Q: The target is a response regulator with CheY-like receiver, AAA-type ATPase, and DNA-binding domain, from the Rhizobium/Agrobacterium group.

Target sequence: MPTILILEDEPFIALDIETVLEECGQRSFVTLSTGSDALSWLKENSPSAAIVDPRLSDGVCTAVARHLVDSDIPFIVYSGETESVSELEPAFAEGHLLMKPASPEQLVEAVETALYGSDRRRKSGT

Starting nanobody, numbered sequentially: QVQLQESGGGLVQAGGSLRLSCAASGRTSSINIVGWFRQAPGTEREFVAAIAVDDGSTYYADSVKGRFTISIDKAKNTVYLQMNSLKPEDTAVYYCAARTQDDGYQNTLYWGQGTQVTVSS

Folding the sequences together gives this model.
Amino acid sequence: MPTILILEDEPFIALDIETVLEECGQRSFVTLSTGSDALSWLKENSPSAAIVDPRLSDGVCTAVARHLVDSDIPFIVYSGETESVSELEPAFAEGHLLMKPASPEQLVEAVETALYGSDRRRKSGT
Amino acid sequence: QVQLQESGGGLVQAGGSLRLSCAASGRTSSINIVGWFRQAPGTEREFVAAIAVDDGSTYYADSVKGRFTISIDKAKNTVYLQMNSLKPEDTAVYYCAARTQDDGYQNTLYWGQGTQVTVSS
């Protein structure tokens, strides 16, 4: 059973994500609200995919993004801002950007692609 | 295991009030957020309001802000939604949801069966 890490510090947004994904059959979620807690968890655990709000109460989660890239864990950058955090941390560009609020269909499609798609981390054209 | 039972739905005229209740039973100590959602026929389920159990923080959808109030009685394991100044657009089945988190940060969602709210013009 794939585990999805949700990194989100607004409890109602995390609840909404979980309710949408539960309807499509996803059943294993871990939700954390700070980048530091997420890093501690990631040192001992490996999710199948992550949904990451790049800006949390303890700041921009740059180290989490680097860890996800280094560990080849696919992730979605779930952002409420139009500015790209990729300028602050290039690792965010390796994730799939999804703007808040996403439709249920957009969220499900992004997660299913992350879990079951073959994502390449290379920037070279093919 | 958590069971949720909603009550308080019914028929009311526009401008009226209703209070919904969501009583939780079973293994309720790990519930960390309780929310209300609603769904009208032919629409997607919509967030209404939520309350964080730990600090009592509340969150509201813009469409209900100022009219609806969520509250919790921890001693009774019951969450309330006071709905004032009701509009026909508030007509829906209202669902309570509770989220638990275990020691490994694993989440589980529990849902009530829903209670119908109908607001006539």
């Amino acid at each position: 059973m794939p585990t999805i890490l949700i990194l989100e510090d607004e409890p109602f947004i995390a609840l909404d994500i979980e309710t949408v994904l539960e309807e499509c059959g996803q059943r294993s979620f871990v939700t954390l609200s700070t980048g530091s807690d997420a890093l501690s968890w990631l040192k001992e655990n490996s999710p199948s995919a992550a949904i990451v709000d790049p800006r949390l109460s303890d700041g921009v989660c740059t180290a989490v993004a680097r860890h996800l890239v280094d560990s080849d864990i696919p992730f979605i950058v779930y952002s409420g801002e139009t500015e790209s955090v990729s300028e602050l941390e290039p690792a965010f560009a390796e994730g799939h950007l999804l703007m808040k609020p996403a439709s249920p269909e957009q969220l499900v499609e992004a997660v299913e692609t992350a879990l079951y798609g073959s994502d390449r981390r290379r920037k070279s054209g093919t | 295991q958590v069971q949720l039972q909603e009550s308080g739905g019914g028929l009311v005229q526009a401008g009226g009030s209703l209070r919904l209740s969501c009583a939780a039973s079973g293994r309720t100590s790990s519930i960390n957020i309780v929310g209300w959602f609603r769904q009208a026929p032919g629409t997607e389920r919509e967030f209404v309001a939520a309350i964080a159990v730990d600090d009592g923080s509340t969150y509201y959808a813009d469409s209900v802000k100022g009219r609806f109030t969520i509250s919790i009685d921890k001693a009774k394991n019951t969450v309330y939604l006071q709905m004032n100044s009701l509009k026909p657009e508030d007509t829906a089945v209202y669902y309570c949801a509770a989220r638990t988190q275990d020691d490994g940060y694993q989440n589980t969602l529990y849902w009530g069966q829903g209670t119908q709210v109908t607001v006539s013009s």

A: All structures and binding outcomes here are computed predictions, not measurements.

Q: What does Q106→M do in the binder's CDR3?

A: Q106 hydrogen-bonds to target S28 and rests against V30. With methionine, predicted affinity is about the same, so the starting design remains the running best. M106 touches target T3, S28 and V30, and this packing may offset the lost hydrogen bond.

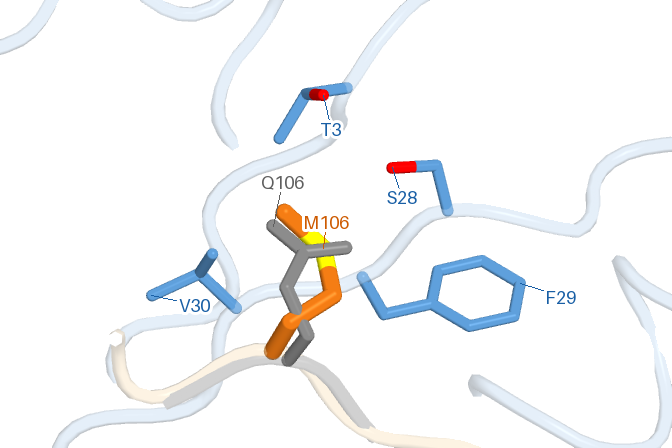
Q106→M beside target T3, S28, F29 and V30, with the old side chain gray, the new one orange and target residues blue. Each close-up shows one of several predicted models, with close polar atoms joined by dashes; only those that persist from model to model count as bonds in the text.

Q: How about A50→V in CDR2?

A: A50 has no consistent contact with the target. The design ranks lower. Valine reaches target F12, but binder Y59 loses target P11, suggesting that the added bulk disturbs neighboring packing.

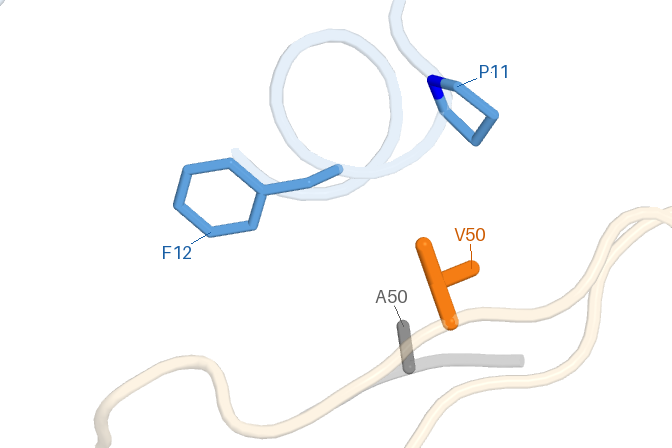
A50→V with target P11 and F12.

Q: And L109→T in CDR3?

A: L109 lies against E18, T19 and E22 on a target helix. The replacement is predicted to weaken binding. No reliable bound arrangement emerges, though threonine may be too short to cover that surface.

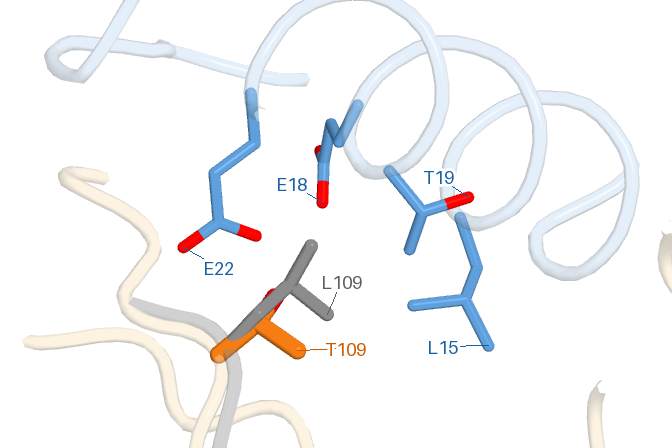
L109→T with target L15, E18, T19 and E22.

Q: What happens with G104→Y, also in CDR3?

A: G104 only grazes target V30 and W41. The ranking is essentially unchanged, and glycine stays. Tyrosine merely brushes W41, so its ring seems to add little. Elsewhere, binder R99 gains contact with target L15, while binder Y59 loses target P11.

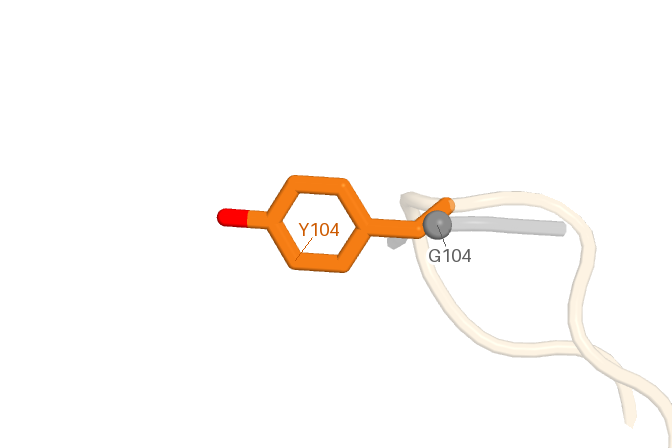
G104→Y, with no target residue near enough to draw.

Q: What about L109→E?

A: This removes the leucine spanning target E18, T19 and E22. Predicted affinity is far lower. The binder cannot be placed with confidence, but a negative charge beside two target glutamates would plausibly be repelled.

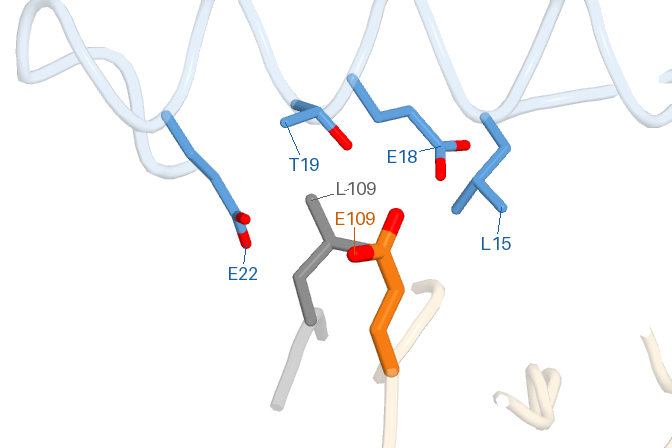
L109→E with target L15, E18, T19 and E22.

Q: How does Q101→L fare in CDR3?

A: Q101 hydrogen-bonds to the backbone of T31, on a target strand. The modelled interface deteriorates sharply, leaving no dependable pose. Leucine's side chain cannot form that bond, which may help anchor the loop.

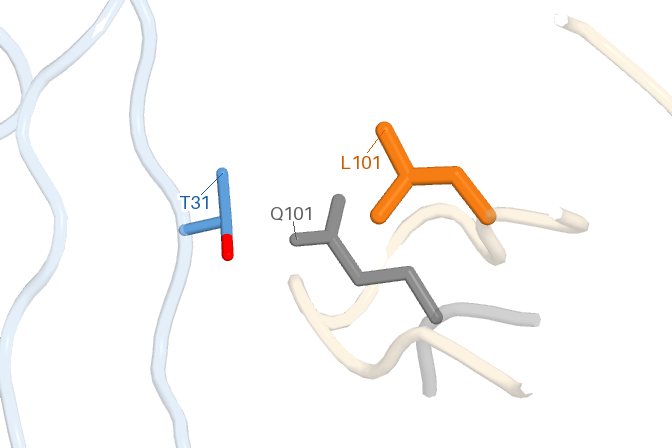
Q101→L with target T31.

Q: And G104→I?

A: The glycine skims target V30 and W41. Isoleucine is predicted to impair binding. It makes only glancing contact with target T31, L32 and D37, and binder N107 stops packing against target E18. Since tyrosine is tolerated, branching near the backbone is a likelier cause than size alone.

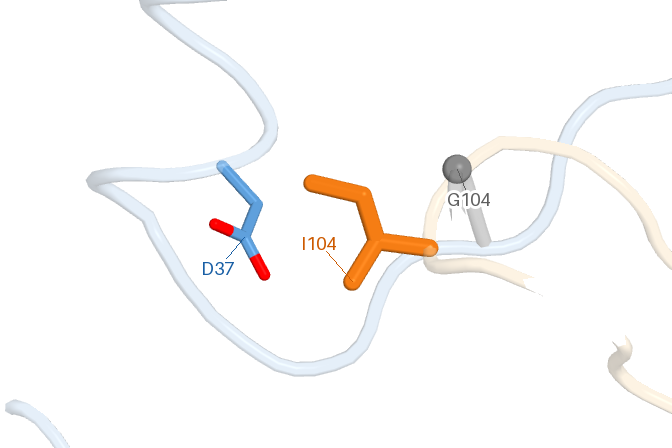
G104→I near target D37, with the old binder laid onto the new pose.

Q: What comes of Q101→Y?

A: Tyrosine replaces the glutamine bonded to the backbone of target T31. This design ranks far lower and has no trustworthy pose. Tyrosine can hydrogen-bond, but its rigid ring probably cannot put the hydroxyl where the amide sits.

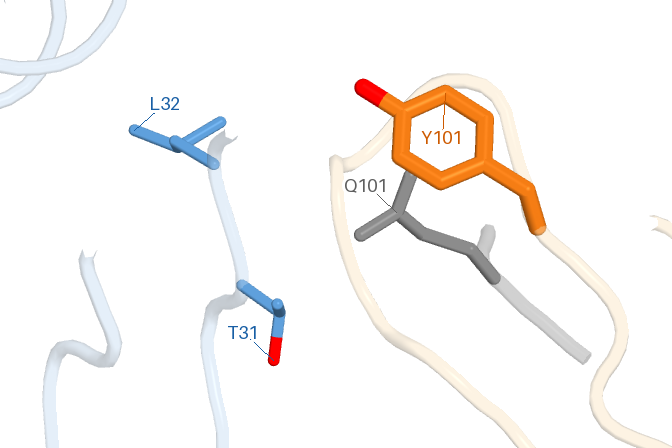
Q101→Y with target T31 and L32.

Q: What about N107→Y in CDR3?

A: N107 hydrogen-bonds to target E18 and T31, nestles against E18 and F29, and pairs backbone to backbone with F29. The replacement is predicted to weaken binding greatly. Its contacts are uncertain, but the ring may be too large to fit between the target's helix and strand.

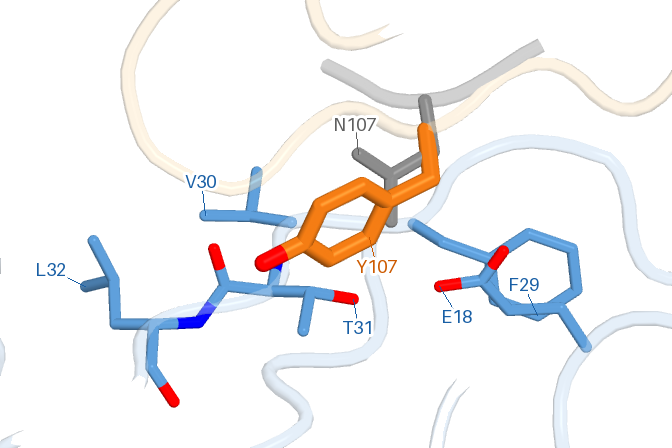
N107→Y laid onto the earlier design's pose, with target E18, F29, V30, T31 and L32.

Q: And I33→F in CDR1?

A: I33 leans on target P11. With phenylalanine, predicted affinity is much lower. No convincing complex emerges, so crowding near the proline is only a possible explanation.

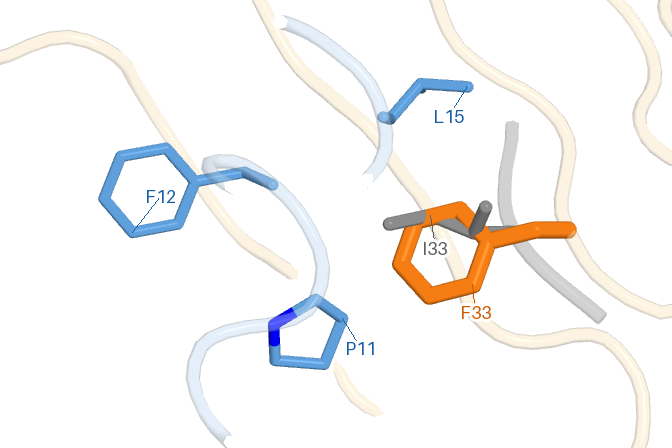
I33→F with target P11, F12 and L15.

Q: How does A50→L turn out?

A: The alanine lacks a steady target partner. With leucine, the modelled interface deteriorates. L50 touches target P11, F12 and L15, but binder I33 loses its contact with P11. Like valine, it seems to gain contacts at a neighbor's expense.

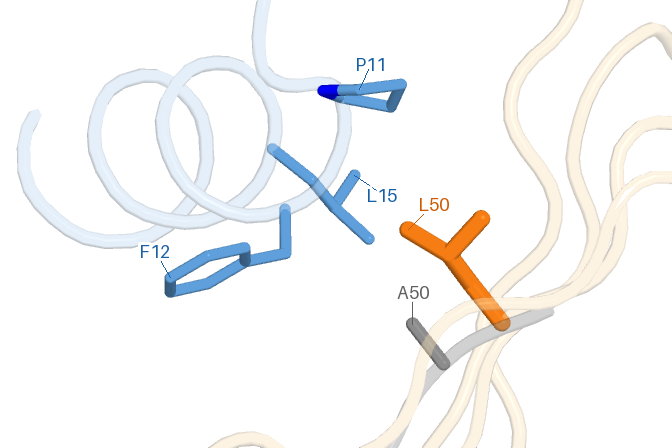
A50→L with target P11, F12 and L15.

Q: What about A52→L in CDR2?

A: A52 likewise makes no lasting target contact. The replacement is predicted to improve binding, and this design becomes the running best. Leucine reaches target P11, although binder F47 loses target F12. Hydrophobic packing against the proline ring probably outweighs that loss.

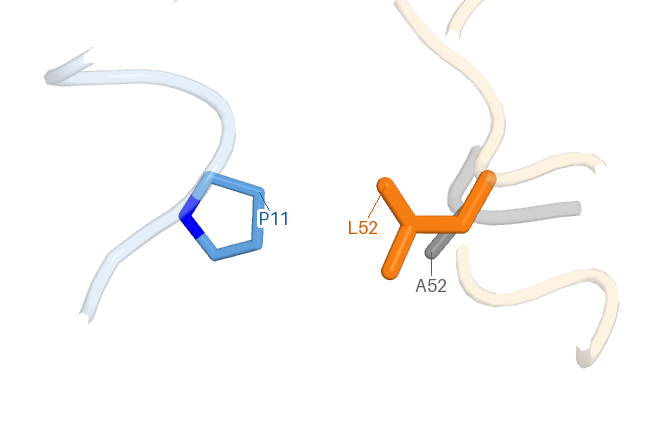
A52→L with target P11.

Q: With L52 carried forward, what does Y105→M do in CDR3?

A: In the running best, Y105 sits against target L32. The design ranks lower. Methionine still touches L32, so the contacts do not explain the decline.

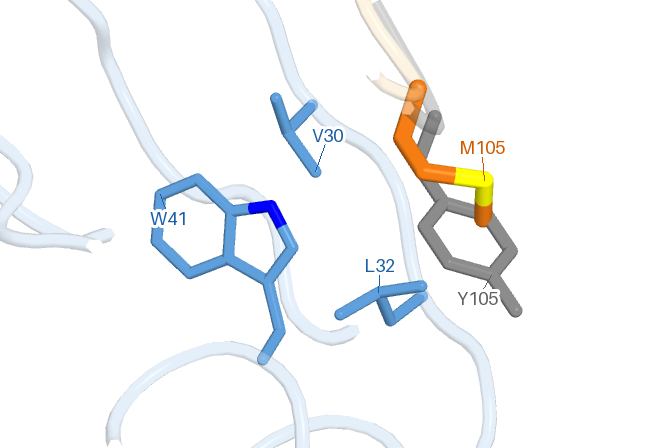
Y105→M with target V30, L32 and W41.

Q: And N107→F?

A: The asparagine still bonds to target E18, T31 and the F29 backbone, while packing against E18 and F29. Phenylalanine is predicted to impair binding severely, and no reliable pose results. The parallel with tyrosine suggests too little room for an aromatic ring.

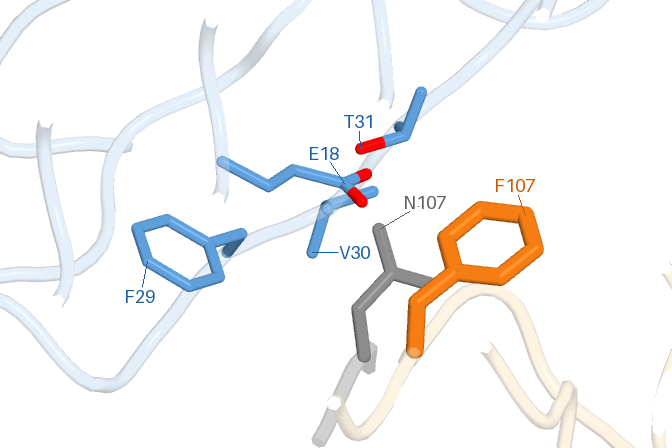
N107→F with target E18, F29, V30 and T31.

Q: And N107→V?

A: The same asparagine contacts with target E18, F29 and T31 are at stake. Predicted affinity is far higher, and V107 joins L52 in the running best. Valine gives up the side-chain hydrogen bonds but keeps the E18 packing and the backbone bond to F29. Binder Y105 also gains a backbone-to-backbone bond with target T31. Valine is compact and favors an extended backbone, which may help CDR3 pair with the target strand.

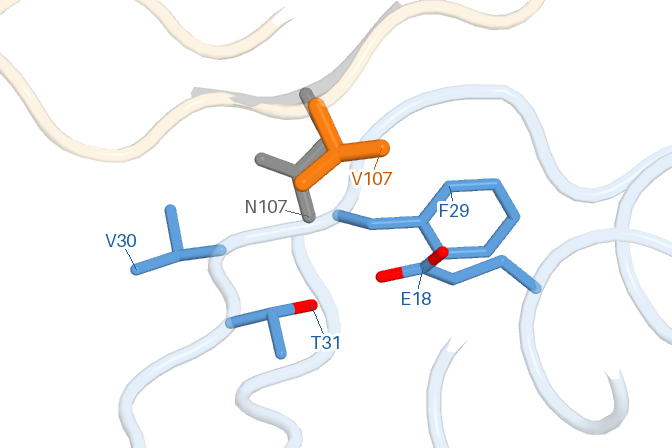
N107→V with target E18, F29, V30 and T31.

Q: What does L109→H do on that background?

A: L109 still covers target E18, T19 and E22. The design ranks about level, so leucine stays. Histidine keeps those contacts and hydrogen-bonds to both glutamates. Binder R45 gains packing against target E23, but binder W111 loses its bond to target E22, so the changes may cancel.

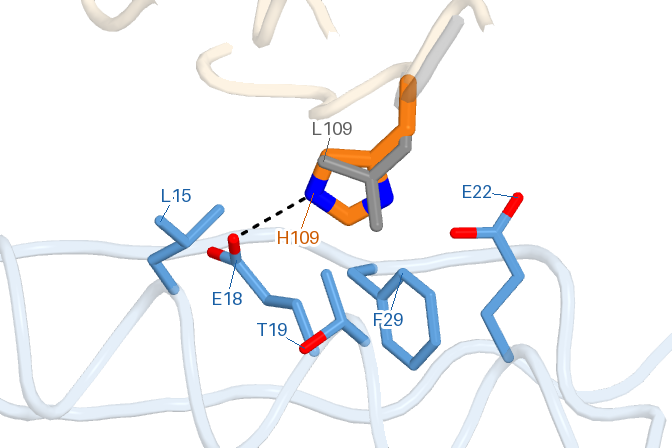
L109→H with target L15, E18, T19, E22 and F29.

Q: Which design is best overall?

A: The one carrying A52→L + N107→V, which ranks far higher than the start and has a confidently modelled interface.

Its sequence: QVQLQESGGGLVQAGGSLRLSCAASGRTSSINIVGWFRQAPGTEREFVAAILVDDGSTYYADSVKGRFTISIDKAKNTVYLQMNSLKPEDTAVYYCAARTQDDGYQVTLYWGQGTQVTVSS

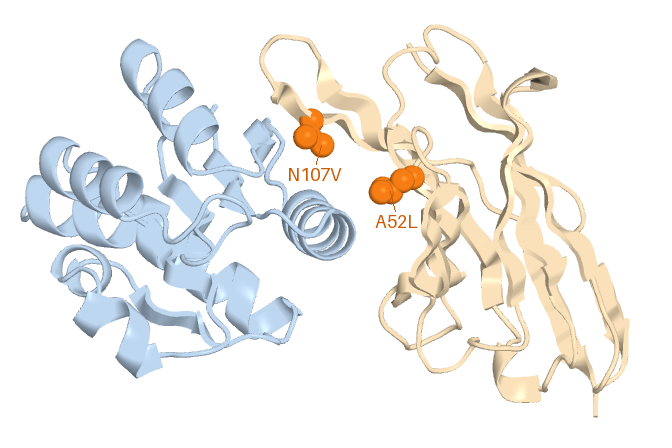
The whole final complex, with the target pale blue, the binder pale orange and binder L52 and V107 as orange spheres.

Q: What does this target want from a binder?

A: The predictions favor a CDR3 that lies along the target strand from S28 to L32. Binder V107 and Y105 supply backbone pairing, while Q101 bonds to the backbone of target T31. Position 107 is best served by compact valine, 101 by glutamine, and 105 by tyrosine over methionine. Position 106 accepts glutamine or methionine.

Along the target helix, the favored design has salt bridges from binder R99 to target E18 and from binder R45 to target E23, with packing from binder F37 and W111, though no replacement tests these four. Binder position 109 appears to need a side chain that covers target E18, T19 and E22 without a negative charge, as leucine and histidine do.

Around target P11 and F12, the predictions favor hydrophobic packing from binder I33, L52 and Y59, with a small alanine at 50. In the binder, they argue against aromatic rings at 107, phenylalanine at 33, added bulk at 50, leucine or tyrosine at 101, isoleucine at 104, and threonine or especially glutamate at 109.